The target is a Rieske domain-containing protein from Bacteroidota.

Target sequence: MKWIAINKNELKDMPIQILVVEGKKICLVHYNDEYFATSAKCPHAGADISQGWCESGYLVCPFHRYKYNLETGRGVAGQGDYIEKYSVKENENQLLIGLTESWWKRILGFII

Starting nanobody, numbered sequentially rather than by an antibody scheme: EVQLVESGGGLVQAGGSLRLSCVASGITLKDNILAWYRQPPGNERDWVATIPPDEPYAADSVKGRFTVSRDNAKNTLYLQMNSLEPEDTATYYCWDNTNKIWGQGTLVTVSS

All structures and binding effects described here are computed predictions, not measurements.

## Candidate 1

Does Y57N carry a binding penalty? None is predicted, and no bonus either, so the starting design remains the reference, the best design so far. Tyr57, in the binder's CDR2 loop, rests against the target's Trp53 and Arg65. The smaller asparagine keeps only the Trp53 contact, suggesting that packing against Arg65 is dispensable here.

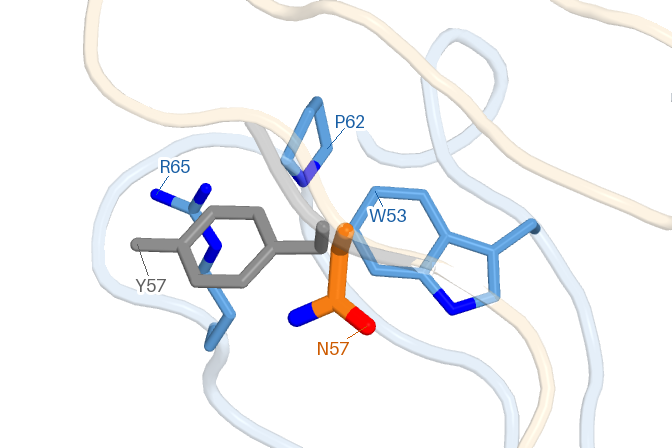
Y57N beside the target's Trp53, Pro62 and Arg65, with the old side chain gray, the new one orange and target residues blue. Throughout, dashed lines are the polar contacts of just the one model drawn; only those that persist from model to model count as bonds in the text.

## Candidate 2

Which way does E55D shift affinity? Neither way, by prediction. The binder's Glu55, in CDR2, forms a salt bridge with the target's Arg65. Aspartate, one carbon shorter, trades it for a backbone hydrogen bond to that residue.

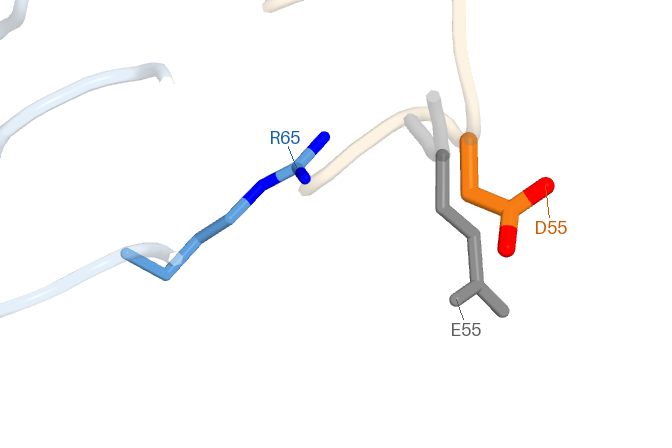
E55D beside the target's Arg65.

## Candidate 3

Would E55S hurt the binder's hold? No, it likely has no real effect. Serine removes the charge and only grazes the target's Arg65, so the salt bridge seems to contribute little, perhaps because water competes for both charges.

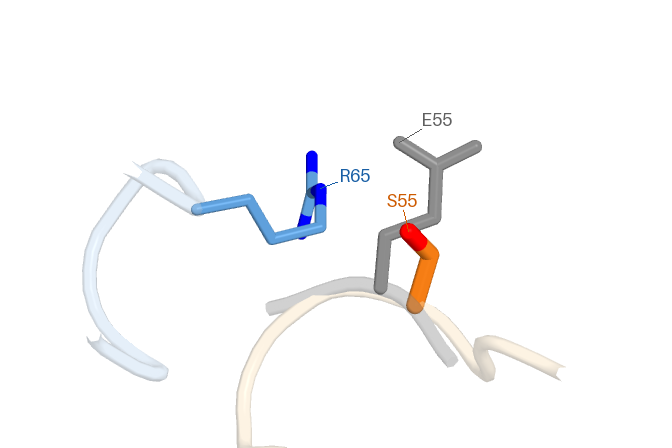
E55S beside the target's Arg65.

## Candidate 4

Is E55G + Y57L + A58I + K100R bad news? Yes, predicted binding suffers. Three substitutions alter CDR2, while the fourth replaces CDR3's Lys100, which lies against the target's Met14. The model cannot place this variant reliably, leaving no contacts to explain the loss.

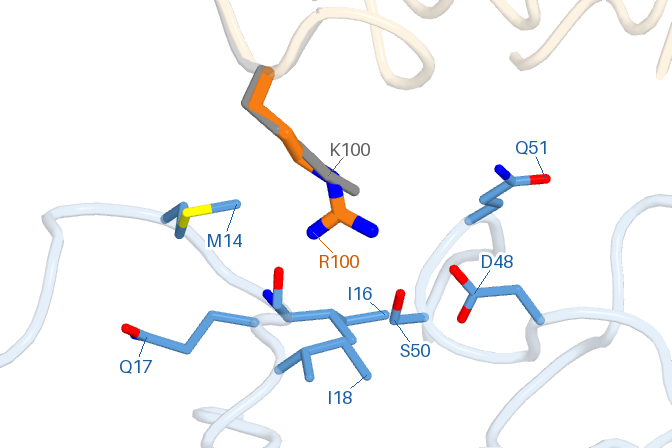
K100R, overlaid on the reference pose, near the target's Met14, Ile16 and Gln51.

## Candidate 5

Is P52W + A59R a gain-of-affinity pair? Yes, predicted affinity improves, and this becomes the reference. In CDR2, the binder's Pro52 touches the target's Pro62, whereas Trp52 meets Phe63. Position 59 only brushes the target's Glu55, before and after. The new aromatic contact is the plausible source of the gain, though neither substitution is tested alone.

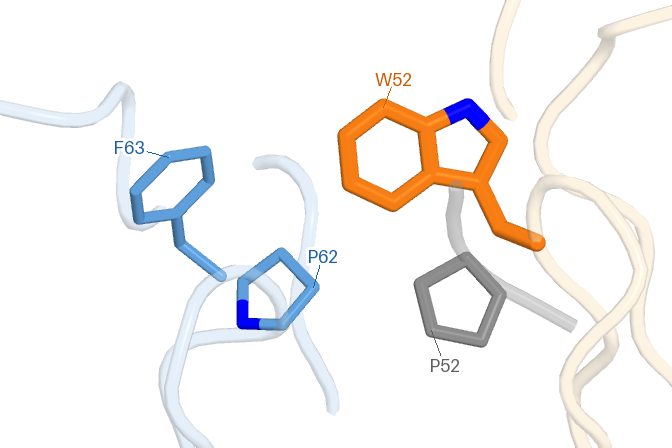
P52W beside the target's Pro62 and Phe63.

## Candidate 6

Is there a penalty for E55D in this new setting? The prediction shows neither penalty nor bonus. The binder's Glu55 now hardly reaches the target's Arg65, and aspartate makes no lasting contact, so there is apparently little to lose.

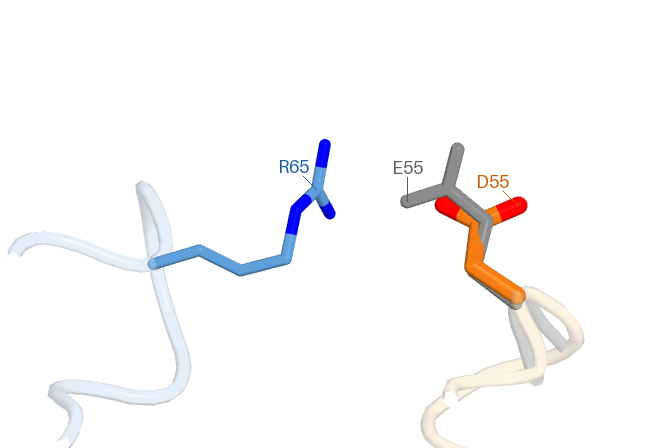
E55D near the target's Arg65.

## Candidate 7

In which direction does T28S + P56G + W95L + N97H move affinity? Upward, the model predicts, and all four are carried into the new reference. Binder positions 28 and 56 make no stable target contact in either form. In CDR3, Leu95 keeps the contact Trp95 makes with the target's Met14.

Where Asn97 hydrogen-bonds to the target's Gln51, His97 packs against both Gln51 and Met14 and hydrogen-bonds to the Ser50 backbone. The binder's Trp52 also picks up the target's Pro62. Histidine's polar ring may suit a spot that offers both a greasy side chain and a backbone partner.

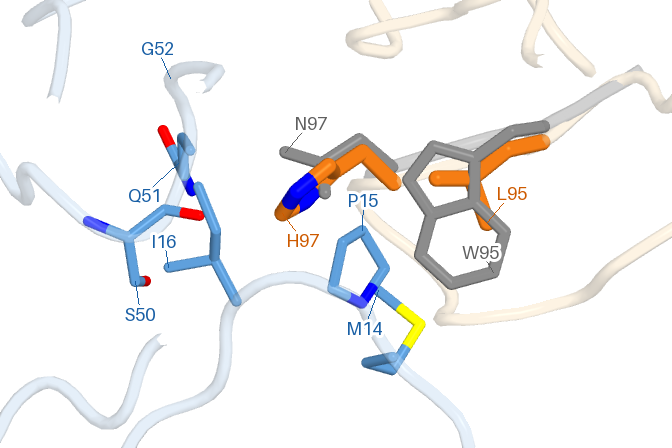
N97H and W95L near the target's Met14, Pro15, Ser50 and Gln51.

## Candidate 8

Would the reversal L95W weaken binding? Yes, it is predicted to hurt. Tryptophan still touches the target's Met14, but the binder's His97 loses its own contact there. This isolates a benefit from Leu95, possibly because it leaves room for histidine to share the methionine.

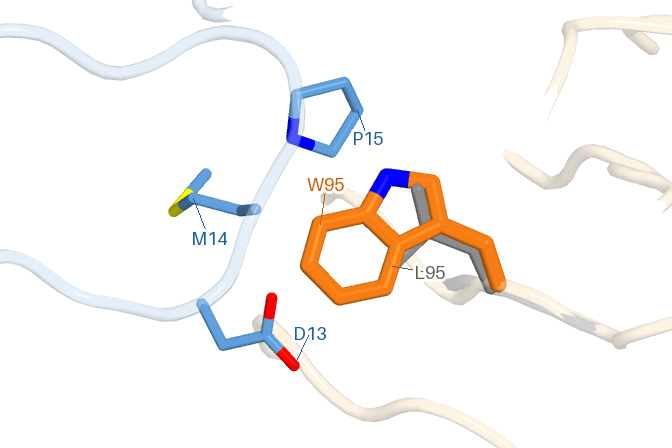
L95W beside the target's Asp13, Met14 and Pro15.

## Candidate 9

Does T50V + W52I spell trouble? Yes, predicted binding suffers badly. In the reference's CDR2, Thr50 lies against the target's Trp53, and Trp52 covers Pro62 and Phe63. The variant gives up a hydroxyl and a broad ring. Either could matter, but without a trustworthy pose the cause stays open.

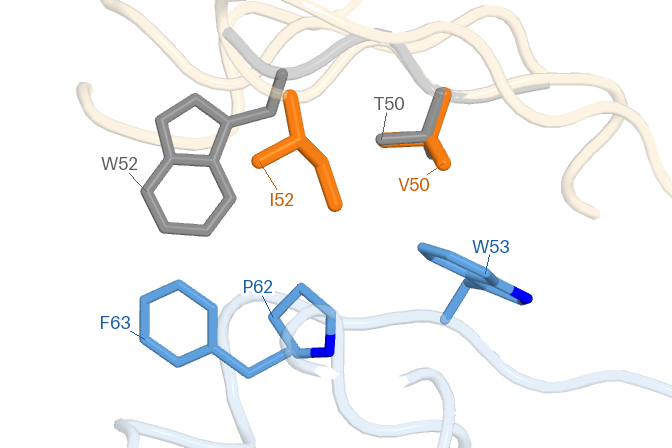
W52I and T50V, overlaid on the reference pose, near the target's Trp53, Pro62 and Phe63.

## Candidate 10

Is I33N a gain-of-affinity substitution? Yes, predicted affinity rises greatly, making this the reference. Ile33, in CDR1, merely rests against the target's Gln51. Asparagine is similar in size but hydrogen-bonds to both its backbone and its side chain, probably satisfying polar groups that isoleucine can only cover. The surrounding fit also grows closer: the binder's Trp52 gains contact with Gln51, and Leu95 with the target's Pro15.

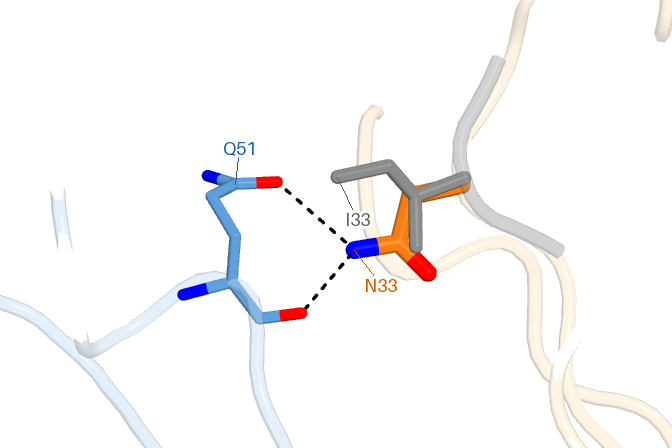
I33N beside the target's Gln51.

## Candidate 11

Does T50W + Y57F + R59Y + K100T come at a cost? Yes, a large predicted one. The binder's Trp50 keeps the target's Trp53, adds Pro62 and hydrogen-bonds to the Gln51 backbone, while Tyr59 settles against the target's Glu55.

However, Phe57 lacks the hydrogen bond that Tyr57 makes to the target's Arg65 in this reference. Thr100 keeps Met14 but loses lysine's contact with the target's Lys12, and the binder's Asp60 loses a backbone hydrogen bond to the target's Glu55. Added contacts need not mean a better fit, though no single substitution can be blamed.

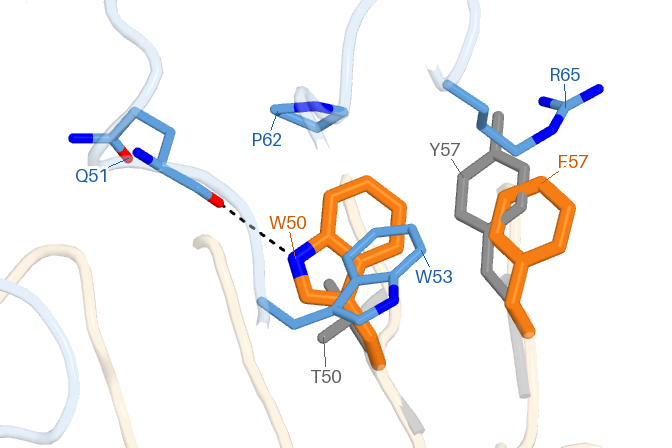
Y57F and T50W among the target's Gln51, Trp53, Pro62 and Arg65.

## Candidate 12

Where does L95F + H97E send affinity? Sharply downward, by prediction. The binder's Leu95 and His97 share the target's Met14 in the reference. A ring at 95 may crowd that spot, as tryptophan seems to, and glutamate brings charge near a nonpolar surface. Both ideas are tentative because the variant's placement is uncertain.

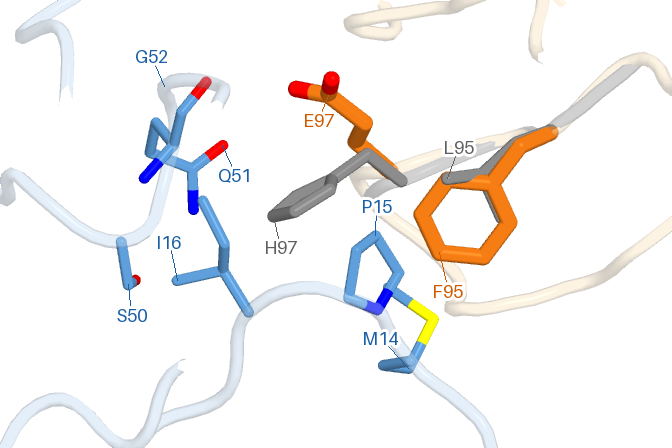
H97E and L95F, overlaid on the reference pose, near the target's Met14, Pro15, Ser50 and Gln51.

## Candidate 13

Would N33S + W52L + L95V + H97K loosen the binder's grip? Yes, it is expected to. Ser33 scarcely reaches the target's Gln51, Leu52 keeps Pro62 but loses Gln51 and Phe63, and Val95 keeps Met14 but loses Pro15. Lys97 hydrogen-bonds to the backbone of Gln51 and Gly52 instead of Ser50, and leaves Met14.

The binder's framework adds packing, Asp60 on the target's Glu55 and Trp102 on Met14, but this apparently cannot offset the shorter reach of three smaller side chains and the altered fit at 97.

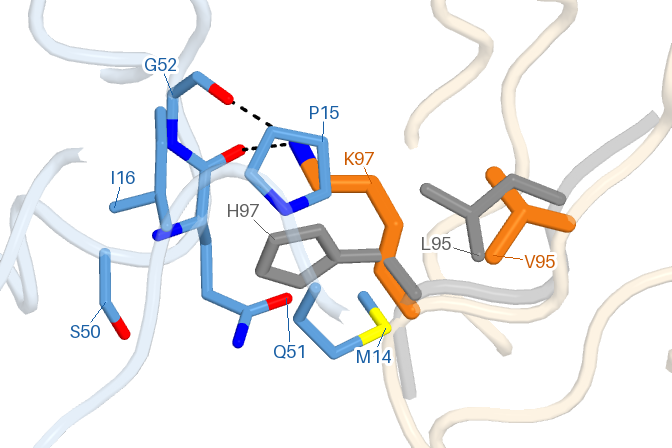
H97K and L95V near the target's Met14, Pro15, Ser50, Gln51 and Gly52.

## Candidate 14

Is Y57F + L95D bad news for binding? Yes, the predicted loss is large. Phenylalanine removes the hydroxyl of the binder's Tyr57, and aspartate puts a charge where Leu95 meets the target's Met14 and Pro15. Burying that charge is the likelier problem, but no dependable pose is available to support this.

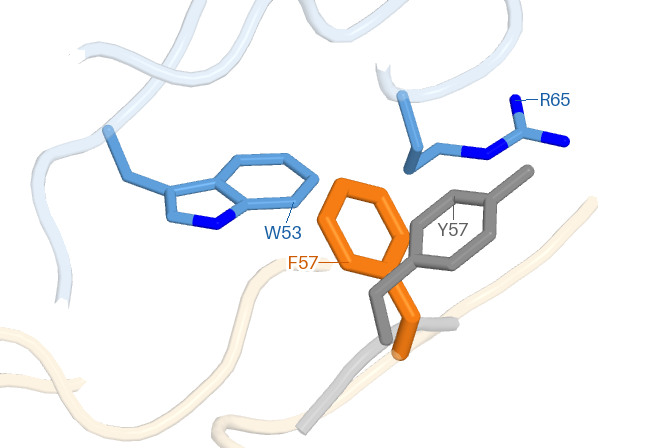
Y57F, overlaid on the reference pose, beside the target's Trp53 and Arg65.

## Candidate 15

Does Y57W + K100R gain affinity? No, predicted affinity is about the same, and the reference stays. The binder's Trp57 keeps the packing on the target's Trp53 and Arg65, while Arg100 keeps Lys12 and Met14. The hydrogen bond to Arg65 disappears, so its loss alone is unlikely to explain the declines in the Y57F candidates.

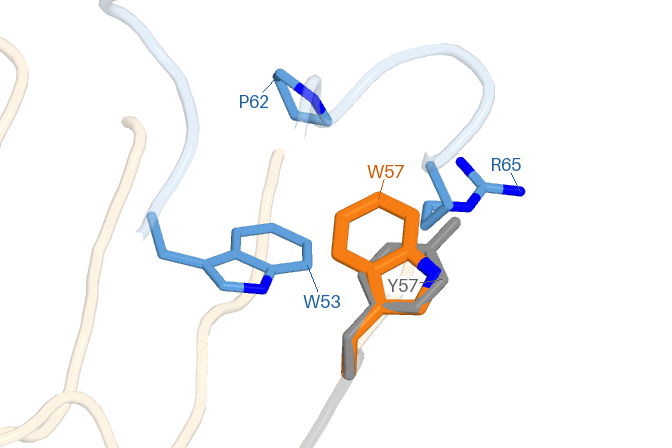
Y57W beside the target's Trp53, Pro62 and Arg65.

## Candidate 16

Any binding penalty from N33S + Y57V + L95I + K100R? Yes, a heavy one is predicted. Ser33 keeps the hydrogen bond to the backbone of the target's Gln51 but not to its side chain. Val57 and Ile95 retain their packing partners, although Val57 cannot hydrogen-bond to Arg65. Arg100 still touches Met14, with its positive charge close to the target's Lys12.

Elsewhere, the binder's Trp52 loses Gln51, His97 loses Met14 and Glu44 loses Asn32. Glu44 gains a hydrogen bond to the target's Asp33 backbone, and the binder's Glu55 regains its salt bridge. A looser fit around Gln51 and Met14 plausibly outweighs those additions.

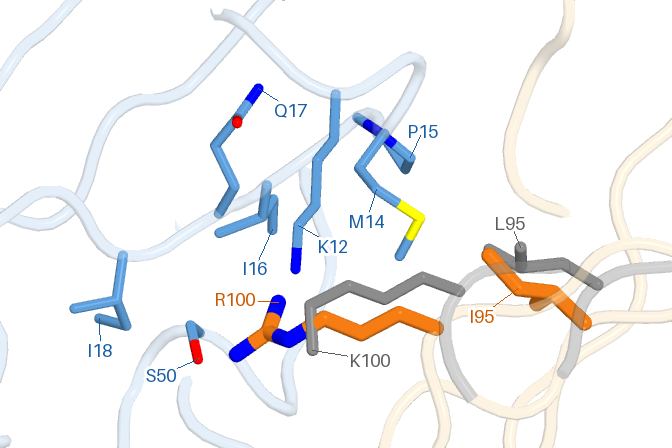
K100R and L95I near the target's Lys12, Met14 and Pro15.

## What this target favors

Candidate 10 is the best design overall, with a confidently modelled interface and far better predicted binding than the start. It carries T28S + I33N + P52W + P56G + A59R + W95L + N97H.

Final sequence: EVQLVESGGGLVQAGGSLRLSCVASGISLKDNNLAWYRQPPGNERDWVATIWPDEGYARDSVKGRFTVSRDNAKNTLYLQMNSLEPEDTATYYCLDHTNKIWGQGTLVTVSS

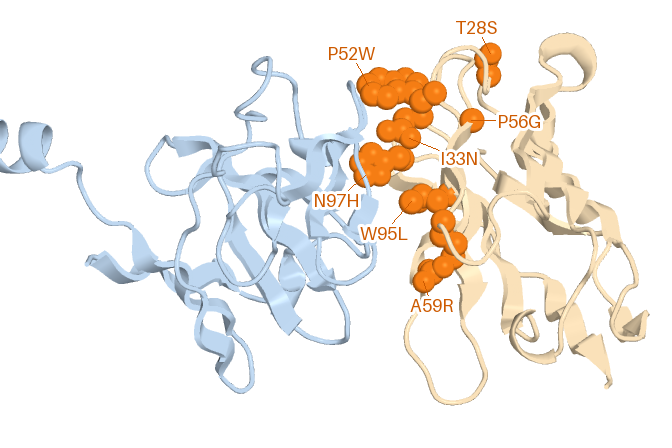
The final complex, with the target pale blue, the binder pale orange and the side chains that differ from the start as orange spheres.

The predictions most clearly favor two binder residues, each tested alone: Asn33, hydrogen-bonding to the backbone and side chain of the target's Gln51, and Leu95, a medium-sized nonpolar side chain against Met14 and Pro15. With evidence only from combinations, they also favor a broad ring at 52 across Gln51, Pro62 and Phe63, histidine at 97 between Met14 and Ser50, and threonine at 50 against Trp53.

The binder's framework supplies contacts whose residues are never varied: Tyr37 and Trp102 on the target's Pro15, Trp47 on Trp53, and a salt bridge from Arg45 to Asp13. Binder positions 55 and 57 appear more forgiving, and their bonds to the target's Arg65 seem optional.

The predictions argue against tryptophan at 95. Less certainly, they discourage phenylalanine at 95, charge at 95 or 97, smaller side chains at 33 or 52, and great bulk at 50.